# Shaping a nanobody against a DUF4178 protein

The target, a DUF4178 domain-containing protein from Synechococcales: MPQQRTLFNLQVGDVVQHLSRDWIVENTLVFDQEGFQWQEYYLRDGAEGVWLVVVDDDRIELSWMHQVPPEEVSVLFPLRDELVYQGIRYRLAEKGIANYRKTSRGSQQGGPCRFYDYAAPFDRVLSVEIYSASELLADSGEIEMCVGVRITPEALTLLPGDGRSVYS

The starting nanobody: QVQLVESGGGLVQAGGSLRLSCAASGFTFSNYEMNWFRRAPGKEREFVAAIGPSGSNTFYTDSVQGRFTISRDHAKNTVSLQMNSLRPEDTAVYYCAADDVERPSTYDYWGQGTRVTVSA

Here is the predicted structure of the unmutated complex.
Amino acid sequence: MPQQRTLFNLQVGDVVQHLSRDWIVENTLVFDQEGFQWQEYYLRDGAEGVWLVVVDDDRIELSWMHQVPPEEVSVLFPLRDELVYQGIRYRLAEKGIANYRKTSRGSQQGGPCRFYDYAAPFDRVLSVEIYSASELLADSGEIEMCVGVRITPEALTLLPGDGRSVYS
Amino acid sequence: QVQLVESGGGLVQAGGSLRLSCAASGFTFSNYEMNWFRRAPGKEREFVAAIGPSGSNTFYTDSVQGRFTISRDHAKNTVSLQMNSLRPEDTAVYYCAADDVERPSTYDYWGQGTRVTVSA
Repeated sequence: MPQQRTLFNLQVGDVVQHLSRDWIVENTLVFDQEGFQWQEYYLRDGAEGVWLVVVDDDRIELSWMHQVPPEEVSVLFPLRDELVYQGIRYRLAEKGIANYRKTSRGSQQGGPCRFYDYAAPFDRVLSVEIYSASELLADSGEIEMCVGVRITPEALTLLPGDGRSVYS
Repeated sequence: QVQLVESGGGLVQAGGSLRLSCAASGFTFSNYEMNWFRRAPGKEREFVAAIGPSGSNTFYTDSVQGRFTISRDHAKNTVSLQMNSLRPEDTAVYYCAADDVERPSTYDYWGQGTRVTVSA
């Protein structure tokens, strides 16, 4: 049986179709927290970039997120149970430490990440990820903030890039 | 009854080392992320280091990366912070904290703290 792309085997150069646009996978990240793994994909359409977050926790949970400058939110350490962004109150849902492995074109890198995942009504999500000083993140910021919404797998179409789907 | 008791603080000259210890009791130590925070005079508490429940994942604030090492000993129910190349800016009361990462809360348990003073 030929292998097709799934949410768990996307590779750099593959295409995700969403919102009537083609988004090209530029980076793949696998996070590992105490043996529990999830994936994040950095996707680009021209100059615009977004994150697709994929978690398999009894069911597939997807989030479609964009990065926001951390200075637009009051971020106090230790991070609190609630954050307010653009008038919306987000409540902390999960936090921890994970190690990540990032695959880009021609390279793999990794390190630790401290994360905080927040939720608000209407499928809103906000994430704060704190990285050690690392050359893996071109922004060079210690803090990466993203906001977005949960989506369903049916909202996406996955296509292989110019790589071959040779599976036996 | 949950208790976190820090020890190992003291006065040290810049460039020196100290090892802090936190003894934990009254909860299932292996289920918790363990943390060190510090509070400098006149400032808010700030994060220093964290170690996951198994000890396999660690994270440090940038100002201590490469100088401090967090570790845990499940047999003794202790978490330690080895502090090397100390600077006057590291002067603070250091607090041990425990947090159940599966529950959405601010850090569940805190110690009373141990004072570290780094002289120039």

The site spans target strands carrying Lys95, Ile97, Arg114 and Tyr116, plus loops around Glu34, Arg80 and Ala133. All structures and binding changes here are computed predictions, not measurements. Numbering runs sequentially along each chain, without an antibody scheme. Every mutation is in the binder and is judged against the working design, the best so far.

## CDR2 and CDR3 along the target's strands

Problem: Ala50 in CDR2 rests against target Ile97. What's Ala50→Trp likely to do to binding?

Solution: Likely diminish it greatly. No reliable complex emerges, perhaps because the large indole ring cannot fit where a methyl group sits.

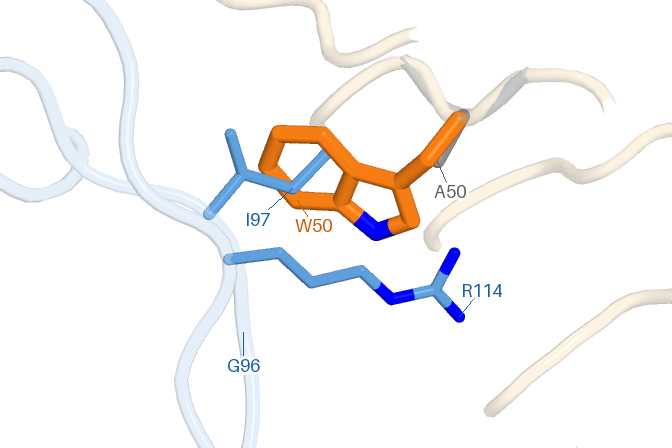
Ala50→Trp overlaid on the earlier pose, with the old side chain gray, the new one orange, and target Gly96, Ile97 and Arg114 blue. Dashes in these pictures mark polar contacts in a single prediction; the description keeps to bonds found in a majority of the models.

Problem: Val101 in CDR3 grazes target Glu94 and Lys95. Should we expect Val101→Asp to leave binding intact, or change it?

Solution: Likely leave it intact. Aspartate only brushes target Gln33 and Lys95, suggesting a peripheral position. Binder Thr106 gains a hydrogen bond to the backbone of target Leu79, but the working design stays unchanged.

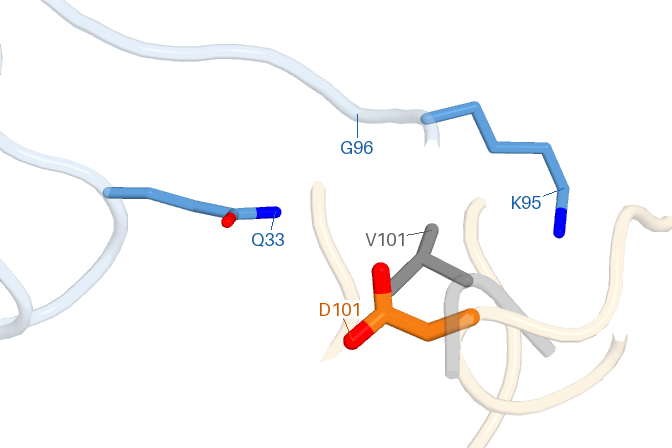
Val101→Asp with target Gln33, Lys95 and Gly96.

Problem: Asn57 in CDR2 lies against target Ile97, hydrogen-bonding to its backbone and to target Asn99. Does Asn57→Arg improve, impair or maintain binding?

Solution: Likely impairs it severely. The nanobody can no longer be placed with confidence; arginine may be too long, or its charge unwelcome against this strand.

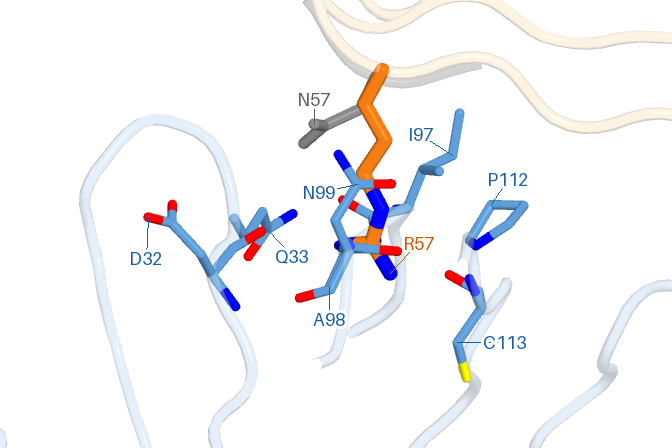
Asn57→Arg overlaid on the earlier pose, with target Ile97, Ala98 and Asn99.

Problem: Pro53 in CDR2 leans on target Glu34. What does Pro53→Asn mean for target engagement?

Solution: Probably no change, so proline stays. Asparagine scarcely reaches Glu34, while binder Thr106 gains a hydrogen bond to target Asp81. The proline ring appears dispensable.

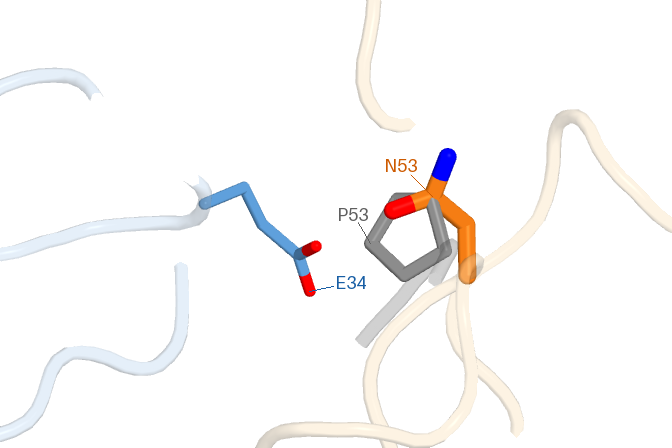
Pro53→Asn with target Glu34.

Problem: Gly52 in CDR2 makes glancing contact with target Glu34 and Ile97. What's Gly52→Ser likely to do to binding?

Solution: Likely nothing, and glycine stays. Serine hydrogen-bonds to Glu34, and some contacts shift elsewhere. A small side chain seems to fit, but an extra hydrogen bond need not pay, since polar groups give up water to form it.

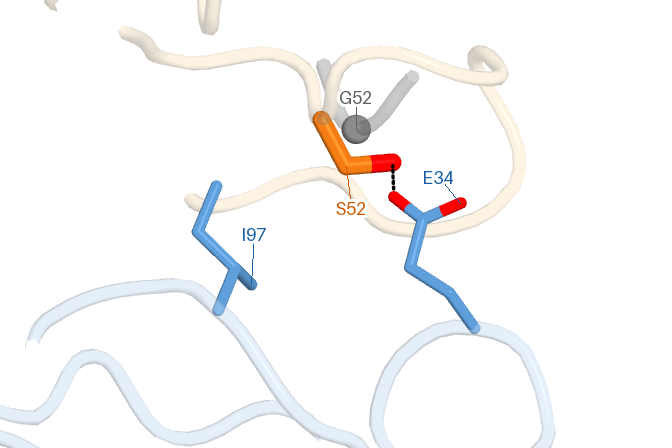
Gly52→Ser with target Glu34 and Ile97.

Problem: Phe59 in CDR2 nestles among target Ile97, Pro112, Cys113, Arg114, Ile130 and Tyr131. Should we expect Phe59→Val to leave binding intact, or change it?

Solution: Expect a change, much for the worse, with no dependable bound arrangement. Valine is hydrophobic too, but probably too short to cover the patch that the ring spans.

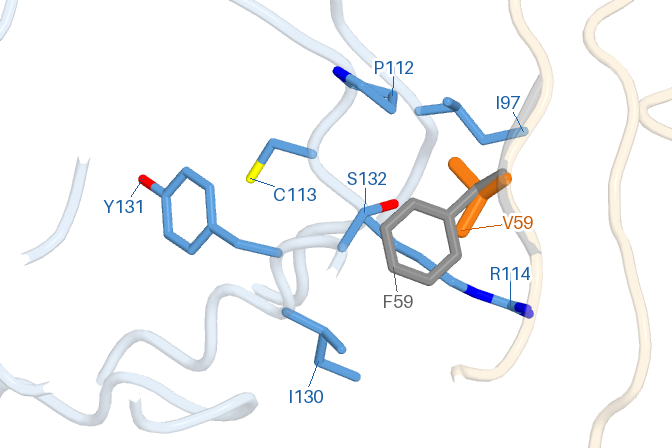
Phe59→Val overlaid on the earlier pose, with target Pro112, Arg114, Ile130 and Tyr131.

Problem: Binder Gly52 sits just within reach of target Glu34 and Ile97. Does Gly52→Tyr improve, impair or maintain binding?

Solution: Likely impairs it sharply, leaving the complex uncertain. Since serine is tolerated, tyrosine's bulk is the plausible cause.

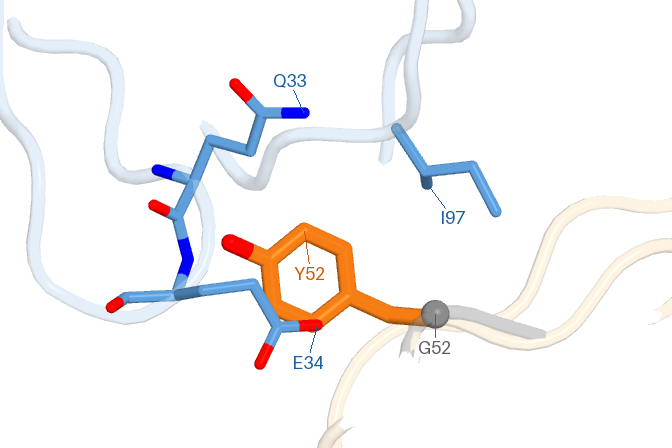
Gly52→Tyr overlaid on the earlier pose, with target Gln33, Glu34 and Ile97.

Problem: Ser105 in CDR3 hydrogen-bonds through its backbone to target Lys95. What consequence would you predict from Ser105→Lys?

Solution: Probably far weaker engagement, with no trustworthy structure. Lysine could make the same backbone bond, so that contact alone does not explain the result. Crowding or repulsion from target Lys95 might.

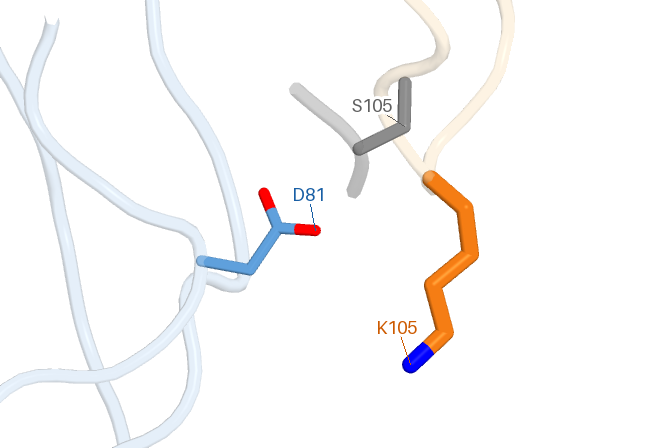
Ser105→Lys overlaid on the earlier pose, with target Asp81.

Problem: Binder Ala50 still touches target Ile97. What's Ala50→Arg likely to do to binding?

Solution: Likely diminish it greatly, with no convincing fit. Tryptophan and arginine differ chemically yet fare alike, which points to limited room. Positive charge near target Arg114 may add to the cost.

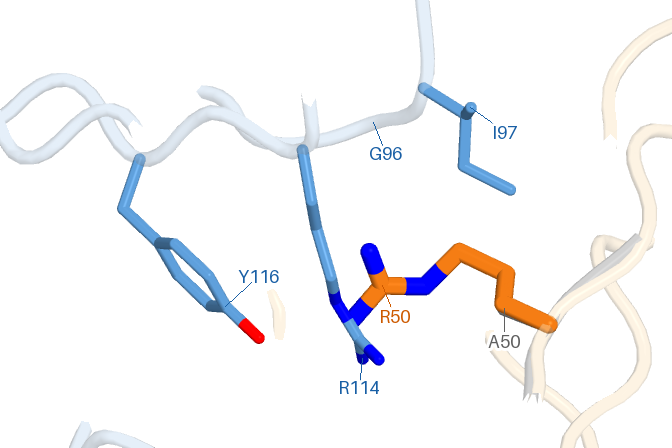
Ala50→Arg overlaid on the earlier pose, with target Ile97, Arg114 and Tyr116.

## CDR3, target Lys95 and the Arg80 loop

Problem: Binder Asp99 lies against target Lys95 and forms a salt bridge with it. Should we expect Asp99→Ser to leave binding intact, or change it?

Solution: Likely leave it intact. Serine hydrogen-bonds to Lys95, as does the backbone of binder Thr106, possibly making up for the lost bridge. The starting nanobody remains the working design.

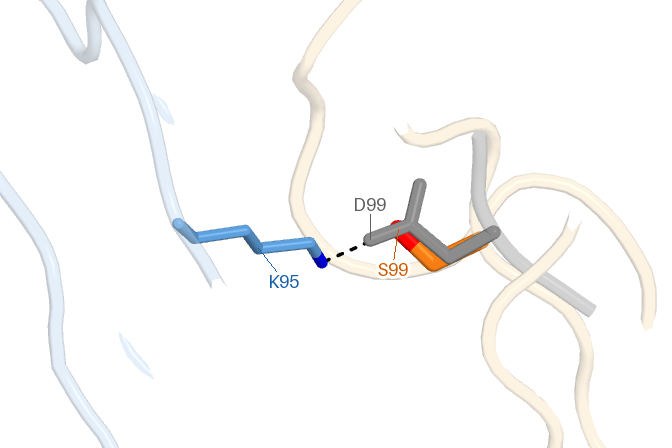
Asp99→Ser with target Lys95.

Problem: Thr106 in CDR3 touches target Arg80 and Asp81, its backbone hydrogen-bonding to the latter. Does Thr106→Leu improve, impair or maintain binding?

Solution: Likely improves it, and the mutation joins the working design. Leucine keeps the backbone bond and settles against target Leu79, Arg80, Leu92 and Tyr116. The backbones of binder Asp100 and Arg103 also gain hydrogen bonds to target Lys95. Leucine plausibly fills a largely nonpolar hollow that the shorter, more polar threonine leaves open.

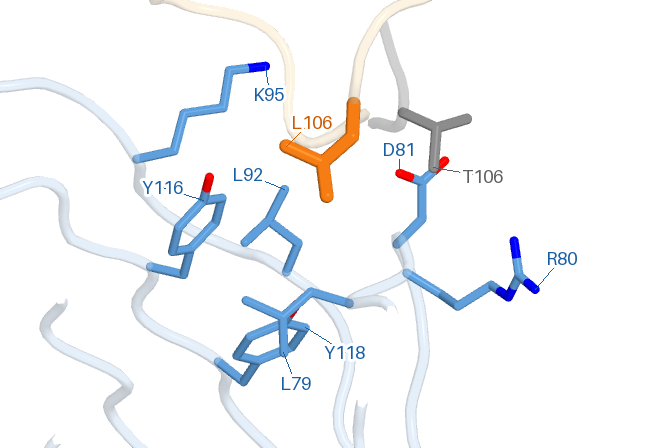
Thr106→Leu with target Leu79, Arg80, Asp81, Leu92 and Tyr116.

## CDR2 beside target Glu34 and Ile97

Problem: Binder Pro53 rests on target Glu34. What does Pro53→Arg mean for target engagement?

Solution: Probably stronger engagement, so it is carried forward with Leu106. Arginine forms a salt bridge with Glu34 and hydrogen-bonds to it through the backbone, which proline, lacking an amide hydrogen, cannot do. Asparagine brings no gain in the earlier background, so reach or charge may matter.

Elsewhere, binder Glu33 gains a hydrogen bond to the backbone of target Ile97, while binder Ser54 loses a hydrogen bond to target Glu34 and binder Phe59 loses contact with target Ile97.

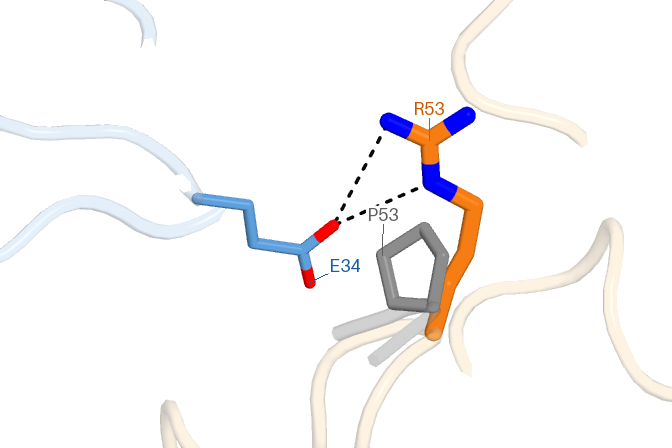
Pro53→Arg with target Glu34.

Problem: Binder Asn57 touches target Ile97 and hydrogen-bonds to its backbone and to target Asn99. What's Asn57→Ile likely to do to binding?

Solution: Likely enhance it, and Ile57 enters the working design. Isoleucine trades those hydrogen bonds for packing along target Glu34, Ile97, Ala98 and Asn99. A compact hydrophobic group apparently suits this surface better than asparagine or long, charged arginine. Binder Ser54 regains its bond to target Glu34 while binder Arg53 loses its salt bridge, so that bridge seems inessential.

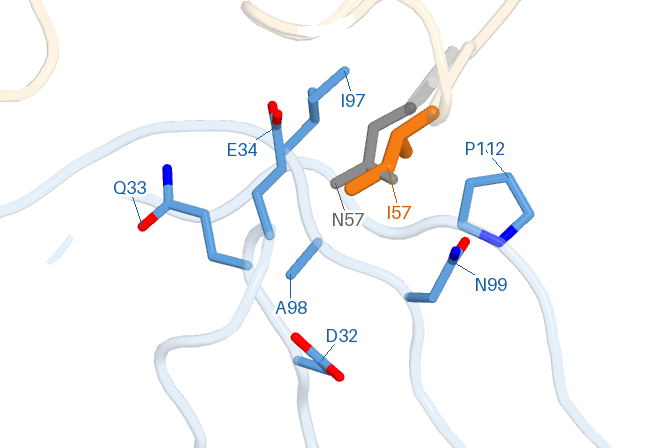
Asn57→Ile with target Glu34, Ile97, Ala98 and Asn99.

## Acidic residues of CDR1 and CDR3

Problem: Glu33 in CDR1 now touches target Gly96, hydrogen-bonds to the backbone of target Ile97 and sits near the like charge of target Glu34. Should we expect Glu33→Arg to leave binding intact, or change it?

Solution: Expect a large change for the worse, so glutamate stays. No credible bound structure results. Reversing the charge could relieve repulsion, but arginine probably sacrifices the hydrogen bond and crowds a region near target Lys95 and Arg114, both positive.

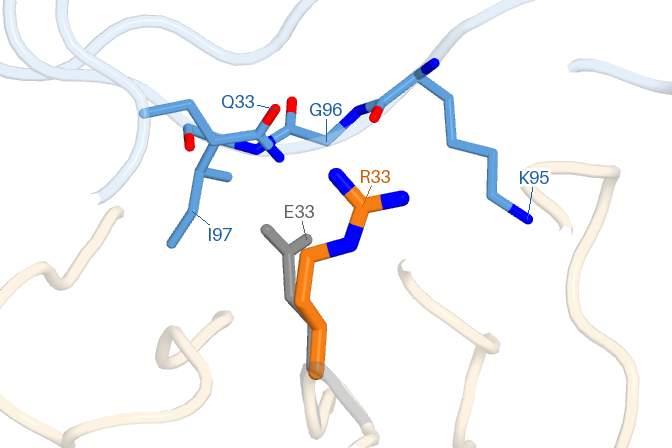
Glu33→Arg overlaid on the earlier pose, with target Lys95, Gly96 and Ile97.

Problem: Binder Asp99 still lies against target Lys95 in a salt bridge. What consequence would you predict from Asp99→Glu?

Solution: Probably no change in engagement, and aspartate stays. Glutamate preserves both the packing and the bridge, presumably because the flexible side chains absorb the extra length.

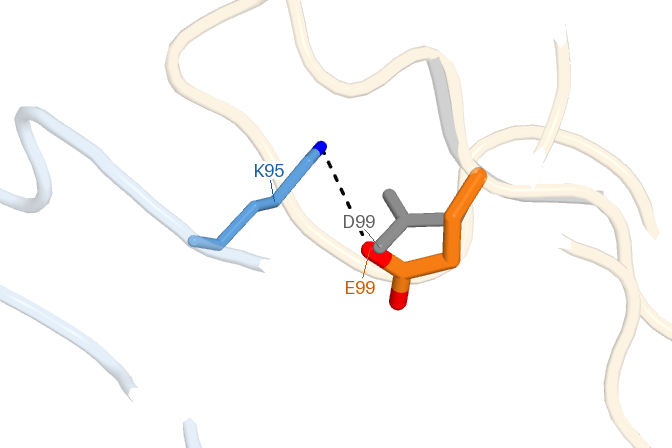
Asp99→Glu with target Lys95.

## The whole interface

The best design combines Pro53→Arg + Asn57→Ile + Thr106→Leu. It is predicted to bind far better than the starting nanobody, and its interface is modelled with confidence.

Its sequence: QVQLVESGGGLVQAGGSLRLSCAASGFTFSNYEMNWFRRAPGKEREFVAAIGRSGSITFYTDSVQGRFTISRDHAKNTVSLQMNSLRPEDTAVYYCAADDVERPSLYDYWGQGTRVTVSA

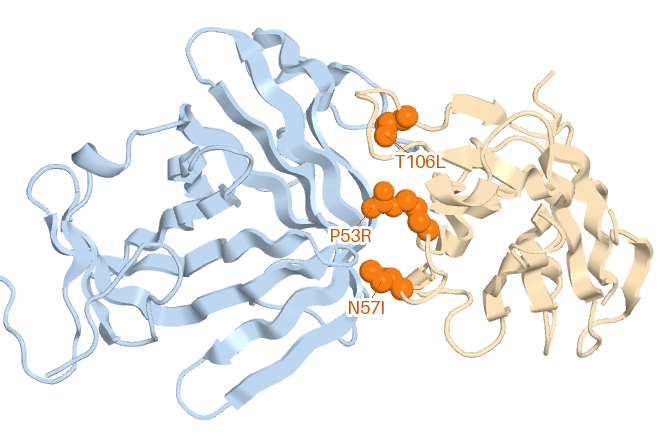
The final complex, with the target pale blue, the binder pale orange and the mutated side chains as orange spheres.

The predictions favor well-fitted hydrophobic side chains on the binder: leucine at 106 against target Leu79, Leu92 and Tyr116, isoleucine at 57 along target Ile97 to Asn99, and phenylalanine at 59 over target Pro112 to Arg114. They also favor arginine at 53 beside target Glu34, and keeping glutamate at 33 against the backbone of target Ile97.

Target Lys95 is held by CDR3 backbone groups and a polar residue at binder position 99, where aspartate, glutamate and serine fare similarly. Binder position 101 accepts valine or aspartate.

The predictions favor keeping binder positions 50, 52 and 105 small. They argue against bulk at 50 or 52, lysine at 105, arginine at 33 or 57, and shrinking Phe59 to valine.